Mutations in a minibinder designed against Leptospira redoxin

The target was redoxin from Leptospira: MKTILWVLISLLSFGSLAADPNDQSEVRNIPLYSLDLERKTLYQELDQIPDEDLVILNFTSSDCPPCKEEIPNLLEYSKKWNASHPKRKLHLWIIFVGDDPGSVSELANELGIKRQTSLYFDSLQTSMRILEFPGTPTSMVVQKKKIIFKEYGYTRENWSKMISILENKR

The starting minibinder was: SIKEKVVEEFLKEFIKFKKSKEPAEEFMNKIEKIIKDYSDQLSKEDKKFLNILADKLIMEAFIIEEEREKLEELQ

A model of the two together, with the target as the first chain:
């Protein structure tokens, strides 16, 4: 009786993982703003890069201590990747959630974000609702529009997982 | 005014979305097209207002879509 129950529980867990193998999660479009308050969308920005390239979407905020630790590491990793003359580029896009450009411009400059990455704003936090993440930091890796990594929080485990996925796509 | 015309077009599309099973992403695409089509005829202040309204309607459309999916799972 107990062994049959364990088998049934395991089958239910596999059922939740049996999503359509050809229906990989696609990132939903979101409105984004530049530092100059120009309206854009995520899809407009993705359409400007080669399909084979990888994009790190780093959702961050000004009052987020782990974000401040993560961003320099993301900048260093992406710089080293692109300097290696790779088959595909790695784009780092920093998206401030719940902040206005005026309130964080100095912080972004001090972290070197403006000179090294694309910088966007989502002051109304629409990305949290549409892309369904609980807060900052959240990192996603996308290729074209396919999500290949999505995790909330800057932890050793999440960092290692992201790097492993990126290195497999090098 | 052009602003009022854009608001009317936004609301027309939102009413259609609410009455249909249109994906929220298709609704968003229609809103983005309306903004693009009128962009050159709008002041900076009116663009700011319309961008905020658009973002709220888009966010609401995704909430409605999620609620529809949950109700279908319960049935």

All structures here were modeled, and the effects on binding are predictions that have not been tested at the bench.

The first trial, Met28Ala + Glu32Lys + Ile52Trp, lowered predicted affinity sharply. In the starting binder's second helix, Met28 had rested against the target's Asn29, Ile30, Pro31 and Thr41, and Glu32 had formed a salt bridge with target Arg39. Ile52, in the third helix, had only grazed target Leu124. The variant could not be placed reliably. Lost packing, a lysine facing an arginine or the bulky tryptophan could each have been responsible.

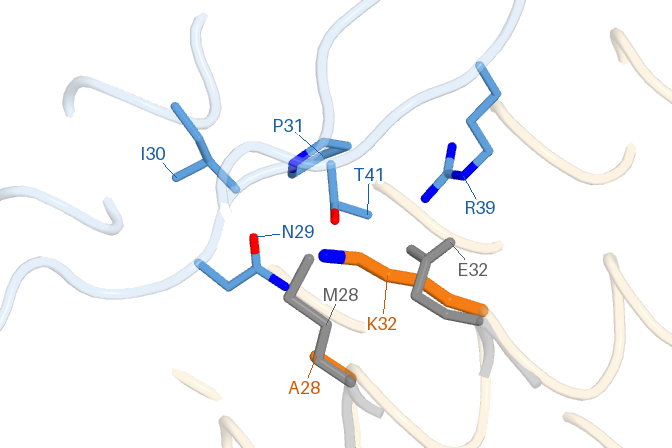
Met28Ala + Glu32Lys overlaid on the earlier pose, with old side chains gray, new ones orange, and target Asn29, Ile30, Pro31, Arg39 and Thr41 blue. Each close-up shows one of several predicted models, with close polar atoms joined by dashes; some don't hold up in repeat predictions, and the text doesn't count them.

Ile63Tyr left predicted affinity about where it was and was not kept. The third-helix isoleucine had leaned on target Arg129, which the tyrosine only brushed despite its size. Some packing against target Thr41 and Tyr43 also disappeared, at no evident net cost.

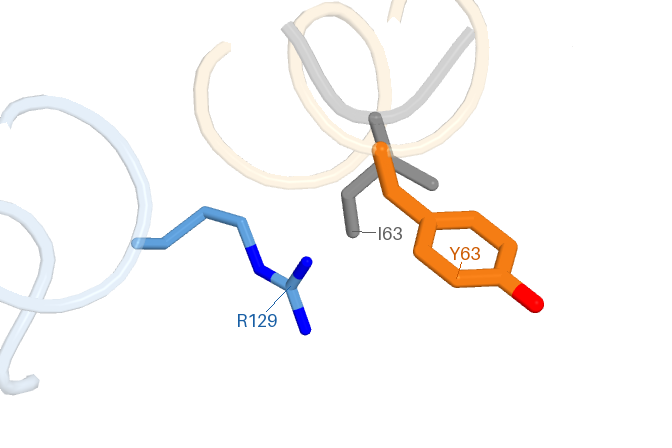
Ile63Tyr beside target Arg129.

With Phe62Tyr, predicted affinity rose, and this variant became the parent sequence. Both rings reached from the third helix to target Arg28 and Ile130. Elsewhere, binder Asp55 gained contact with target Thr126, while the losses included binder Glu65's salt bridge to Arg28. A ring with a polar tip may suit this partly charged, partly hydrophobic spot, although the hydroxyl showed no hydrogen bond to the target.

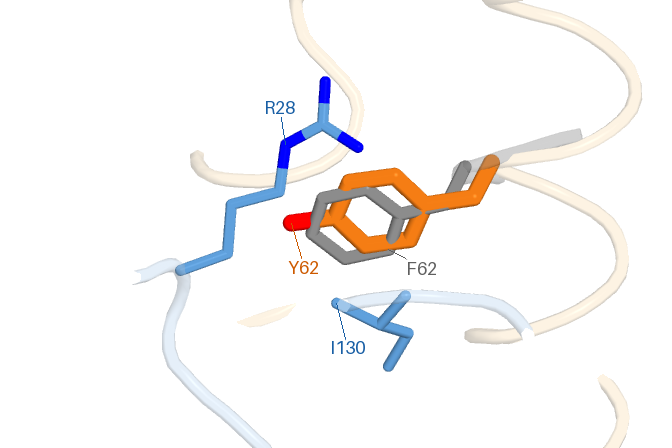
Phe62Tyr with target Arg28 and Ile130.

Glu32Asp + Asp55Leu + Glu65His brought a large fall in predicted affinity, with no dependable model of the complex. Binder Asp55, in the third helix, had hydrogen-bonded to target Tyr33 and formed a salt bridge with target Arg39, and leucine can do neither. Shortening Glu32 may have strained its own bridge to that arginine, whereas Glu65 had scarcely reached target Arg28. Asp55Leu was the natural suspect, but it was never tested alone.

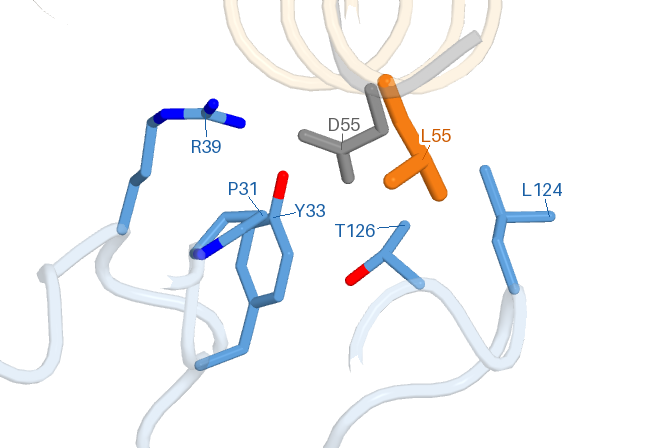
Asp55Leu overlaid on the earlier pose, among target Pro31, Tyr33, Arg39, Leu124 and Thr126.

Glu60Lys raised predicted affinity and joined the parent sequence. Neither side chain at this third-helix position made lasting contact with the target, so the contacts did not explain the gain. The charge reversal may have acted through longer-range electrostatics or on the helix itself.

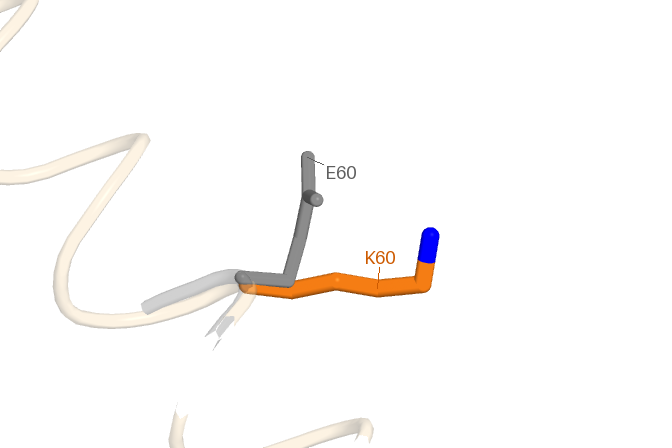
Glu60Lys, with no target residue close enough to draw.

Predicted affinity fell with Met28Leu. Methionine had spanned target Asn29, Ile30, Pro31 and Thr41, but leucine held on to Asn29 alone. Both side chains are hydrophobic, so the difference probably lay in shape, with the shorter, branched leucine fitting this surface less well than a flexible, unbranched chain.

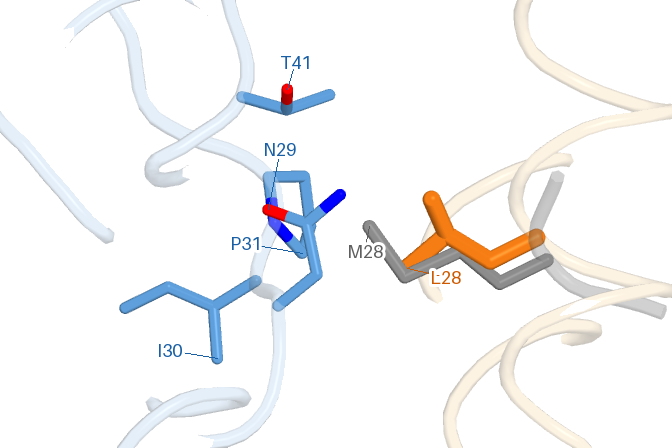
Met28Leu against target Asn29, Ile30, Pro31 and Thr41.

Ser20Thr + Met59Ala + Glu66Lys made no real difference to predicted affinity, and the parent sequence stood. Binder position 20, in a loop, had no steady partner on the target either way. In the third helix, Met59 had touched target Thr126, whereas alanine touched target Arg129. Glu66 had skimmed Arg129, and its replacement formed a salt bridge with target Glu132. That bridge might have offset the loss of methionine's bulk, or both changes might have mattered little.

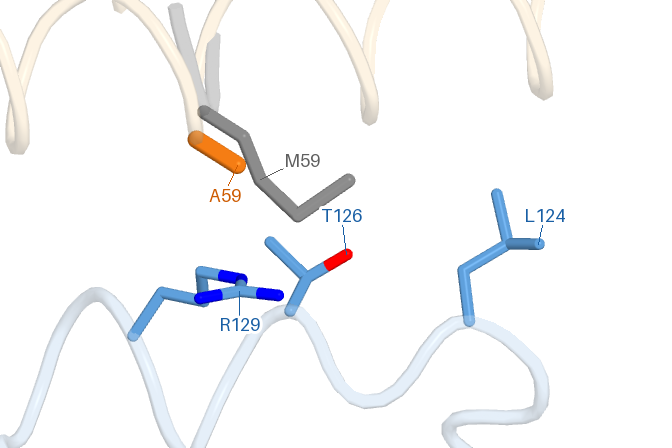
Met59Ala near target Leu124, Thr126 and Arg129.

After Ile52Val + Ala54Gly + Tyr62Glu, predicted affinity fell steeply, and the binder had no well-defined position on the target. Ile52 and Ala54 had made only glancing contact with target Leu124 and Arg39, respectively, while Tyr62 had lain against target Arg28 and Ile130. Removing that ring was a plausible cause, but glycine could also have loosened the third helix, which carried all three mutations.

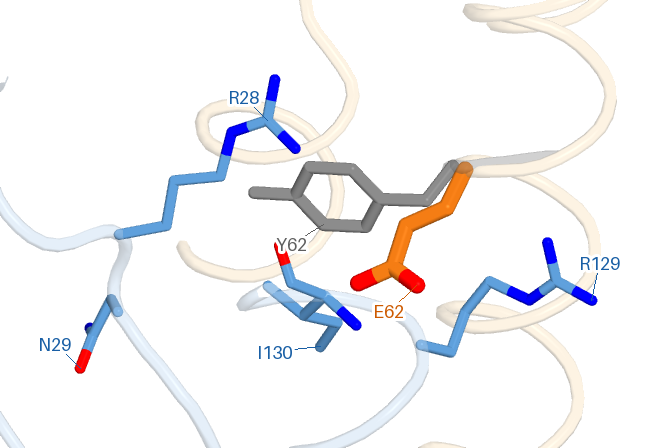
Tyr62Glu overlaid on the earlier pose, with target Arg28, Asn29, Arg129 and Ile130.

Ile35Leu + Ile63Glu + Glu66Lys raised predicted affinity, and all three mutations were carried forward. Leu35, in the second helix, lay against target Arg39 as isoleucine had. Glu63 gave up the packing against target Arg129, and Lys66 came just within reach of target Glu132, without a salt bridge this time. A better fit at Arg39 or a more compatible charge near Glu132 could have helped, but the trial did not separate them.

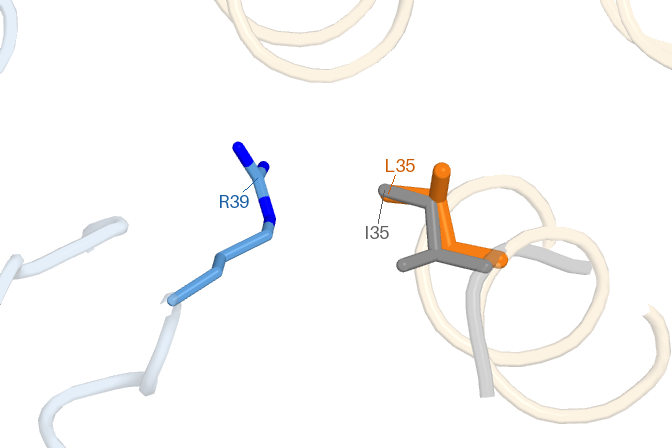
Ile35Leu beside target Arg39.

Leu35Gln caused a large fall in predicted affinity. Glutamine exchanged leucine's packing against target Arg39 for a hydrogen bond, and binder Glu65 regained its bridge to target Arg28. Arg39 already had polar partners in binder Glu32, Asn51 and Asp55, so nonpolar cover for its long side chain was probably worth more than another hydrogen bond.

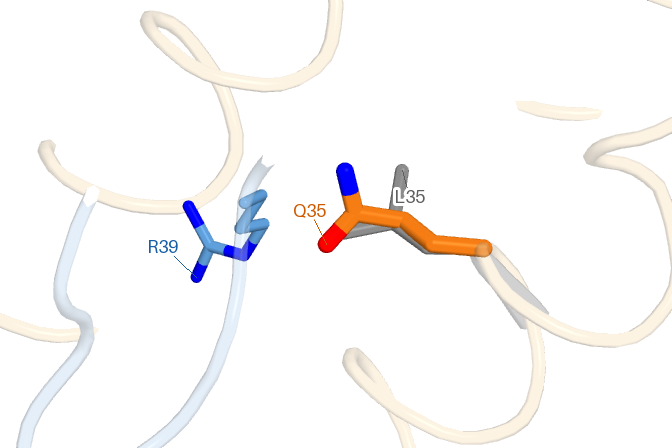
Leu35Gln beside target Arg39.

Predicted affinity held steady with Gln41Lys, which was not adopted. This second-helix position on the binder made no persistent contact with the target before or after, leaving the added charge without a direct partner there.

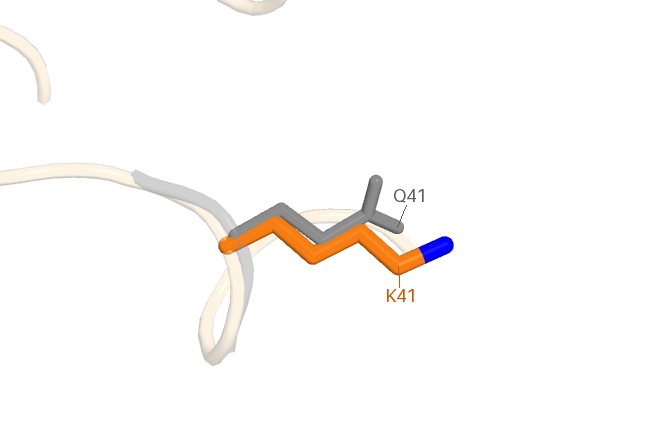
Gln41Lys, with the old binder overlaid on the new pose and no target residue close enough to draw.

Ile58Tyr lowered predicted affinity. The isoleucine, in the third helix, had only brushed target Arg39 and Ile130. Tyrosine reached target Ile30 and Pro31, but binder Met28 lost both of those contacts as well as the one with target Asn29. The ring appeared to crowd out the methionine, and new packing elsewhere, against target Tyr43 and Arg39, did not compensate.

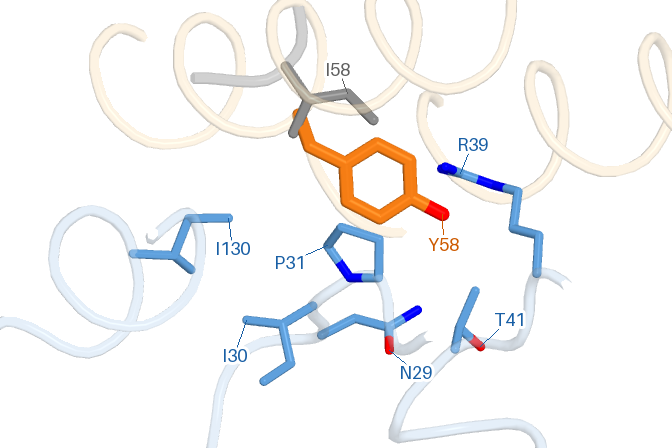
Ile58Tyr among target Asn29, Ile30, Pro31, Arg39, Thr41 and Ile130.

With Asp40Ser, predicted affinity was essentially unchanged, and the parent sequence was retained. Neither side chain engaged the target steadily from this part of the second helix, so the negative charge seemed dispensable.

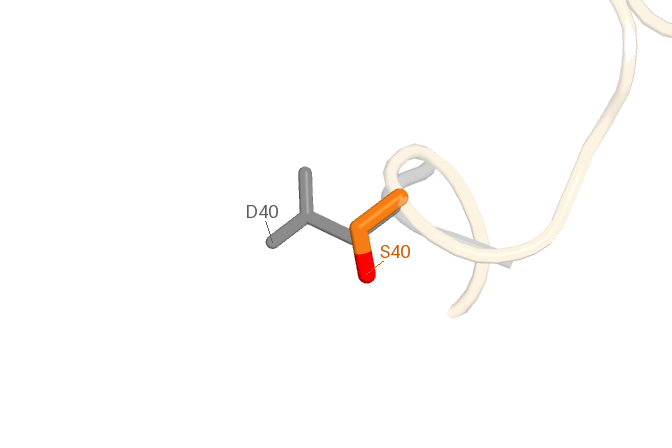
Asp40Ser, with no target residue close enough to draw.

Val7Ala + Glu26Lys + Met28Gln came out level with the parent sequence in predicted affinity and was not kept. Binder positions 7 and 26, in the first and second helices, had no stable target contacts. Gln28 retained only the packing against target Asn29 but added a hydrogen bond to its backbone. Binder Glu65 again bridged to target Arg28, while losses included Asn51's backbone hydrogen bond with target Arg39. Glutamine's new bond, which leucine's side chain could not offer, may have made up for reduced packing, though the accompanying mutations left this uncertain.

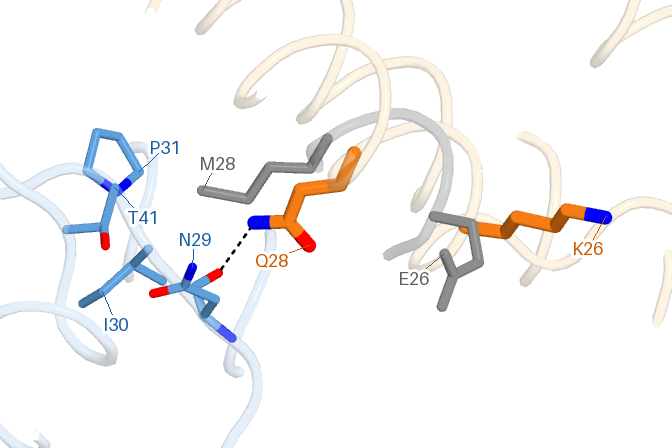
Met28Gln + Glu26Lys with target Asn29, Ile30, Pro31 and Thr41.

Met28Gln + Met59Ala + Glu69Lys did not appreciably move predicted affinity, so the parent sequence stayed. Gln28 again hydrogen-bonded to the backbone of target Asn29. Ala59 kept contact with target Arg129 but lost Thr126, and Lys69, at a previously unengaged third-helix position, put a like charge near target Arg28. Target Arg39 also lost Leu35's packing and the backbone hydrogen bond with Asn51. The contacts did not fully explain why these changes were tolerated.

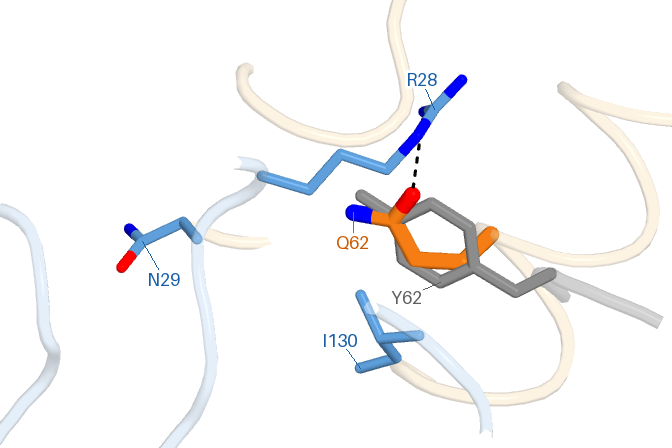
Tyr62Gln with target Arg28, Asn29 and Ile130.

A separate trial, made between those two Met28Gln combinations and on the same parent sequence, introduced Tyr62Gln, and predicted affinity fell. Glutamine still touched target Arg28 and Ile130 and added a hydrogen bond to Arg28. Binder Glu25 gained contacts with target Asn29 and Tyr43, while Asp55 lost target Thr126. A broad aromatic face probably covered this patch better than a slender polar side chain could.

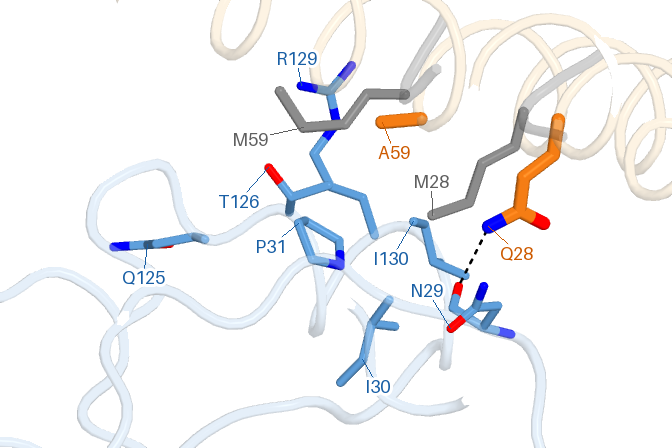
Met28Gln + Met59Ala with target Asn29, Ile30, Pro31, Gln125, Thr126, Arg129 and Ile130.

The best design carried Ile35Leu + Glu60Lys + Phe62Tyr + Ile63Glu + Glu66Lys, with a confidently modeled interface and predicted affinity far above that of the start: SIKEKVVEEFLKEFIKFKKSKEPAEEFMNKIEKILKDYSDQLSKEDKKFLNILADKLIMKAYEIEKEREKLEELQ

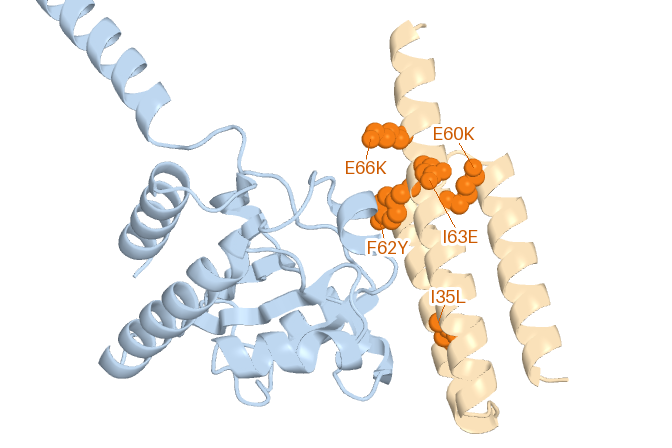
The final complex, with the target pale blue, the binder pale orange and side chains that differ from the start as orange spheres.

The predictions favored a binder whose second and third helices surrounded target Arg39, with salt bridges from Glu32 and Asp55, a backbone hydrogen bond involving Asn51, and a nonpolar side chain such as leucine at position 35. Asp55 also hydrogen-bonded to target Tyr33. Beyond this cluster, they favored methionine at binder position 28 against target Asn29 to Pro31, with glutamine tolerated in combinations, and an aromatic ring at position 62, preferably tyrosine, against target Arg28 and Ile130. Met59 covered target Thr126 and Arg129 but appeared more replaceable, and lysine was preferred to glutamate at position 60 despite lacking a steady contact.

The predictions disfavored leucine at binder position 28, a tyrosine at 58 competing for methionine's surface, and glutamine at 35 or 62, where a new hydrogen bond did not repay the loss of a hydrophobic or aromatic side chain. Combinations that disturbed the acidic partners of target Arg39 also fared very poorly.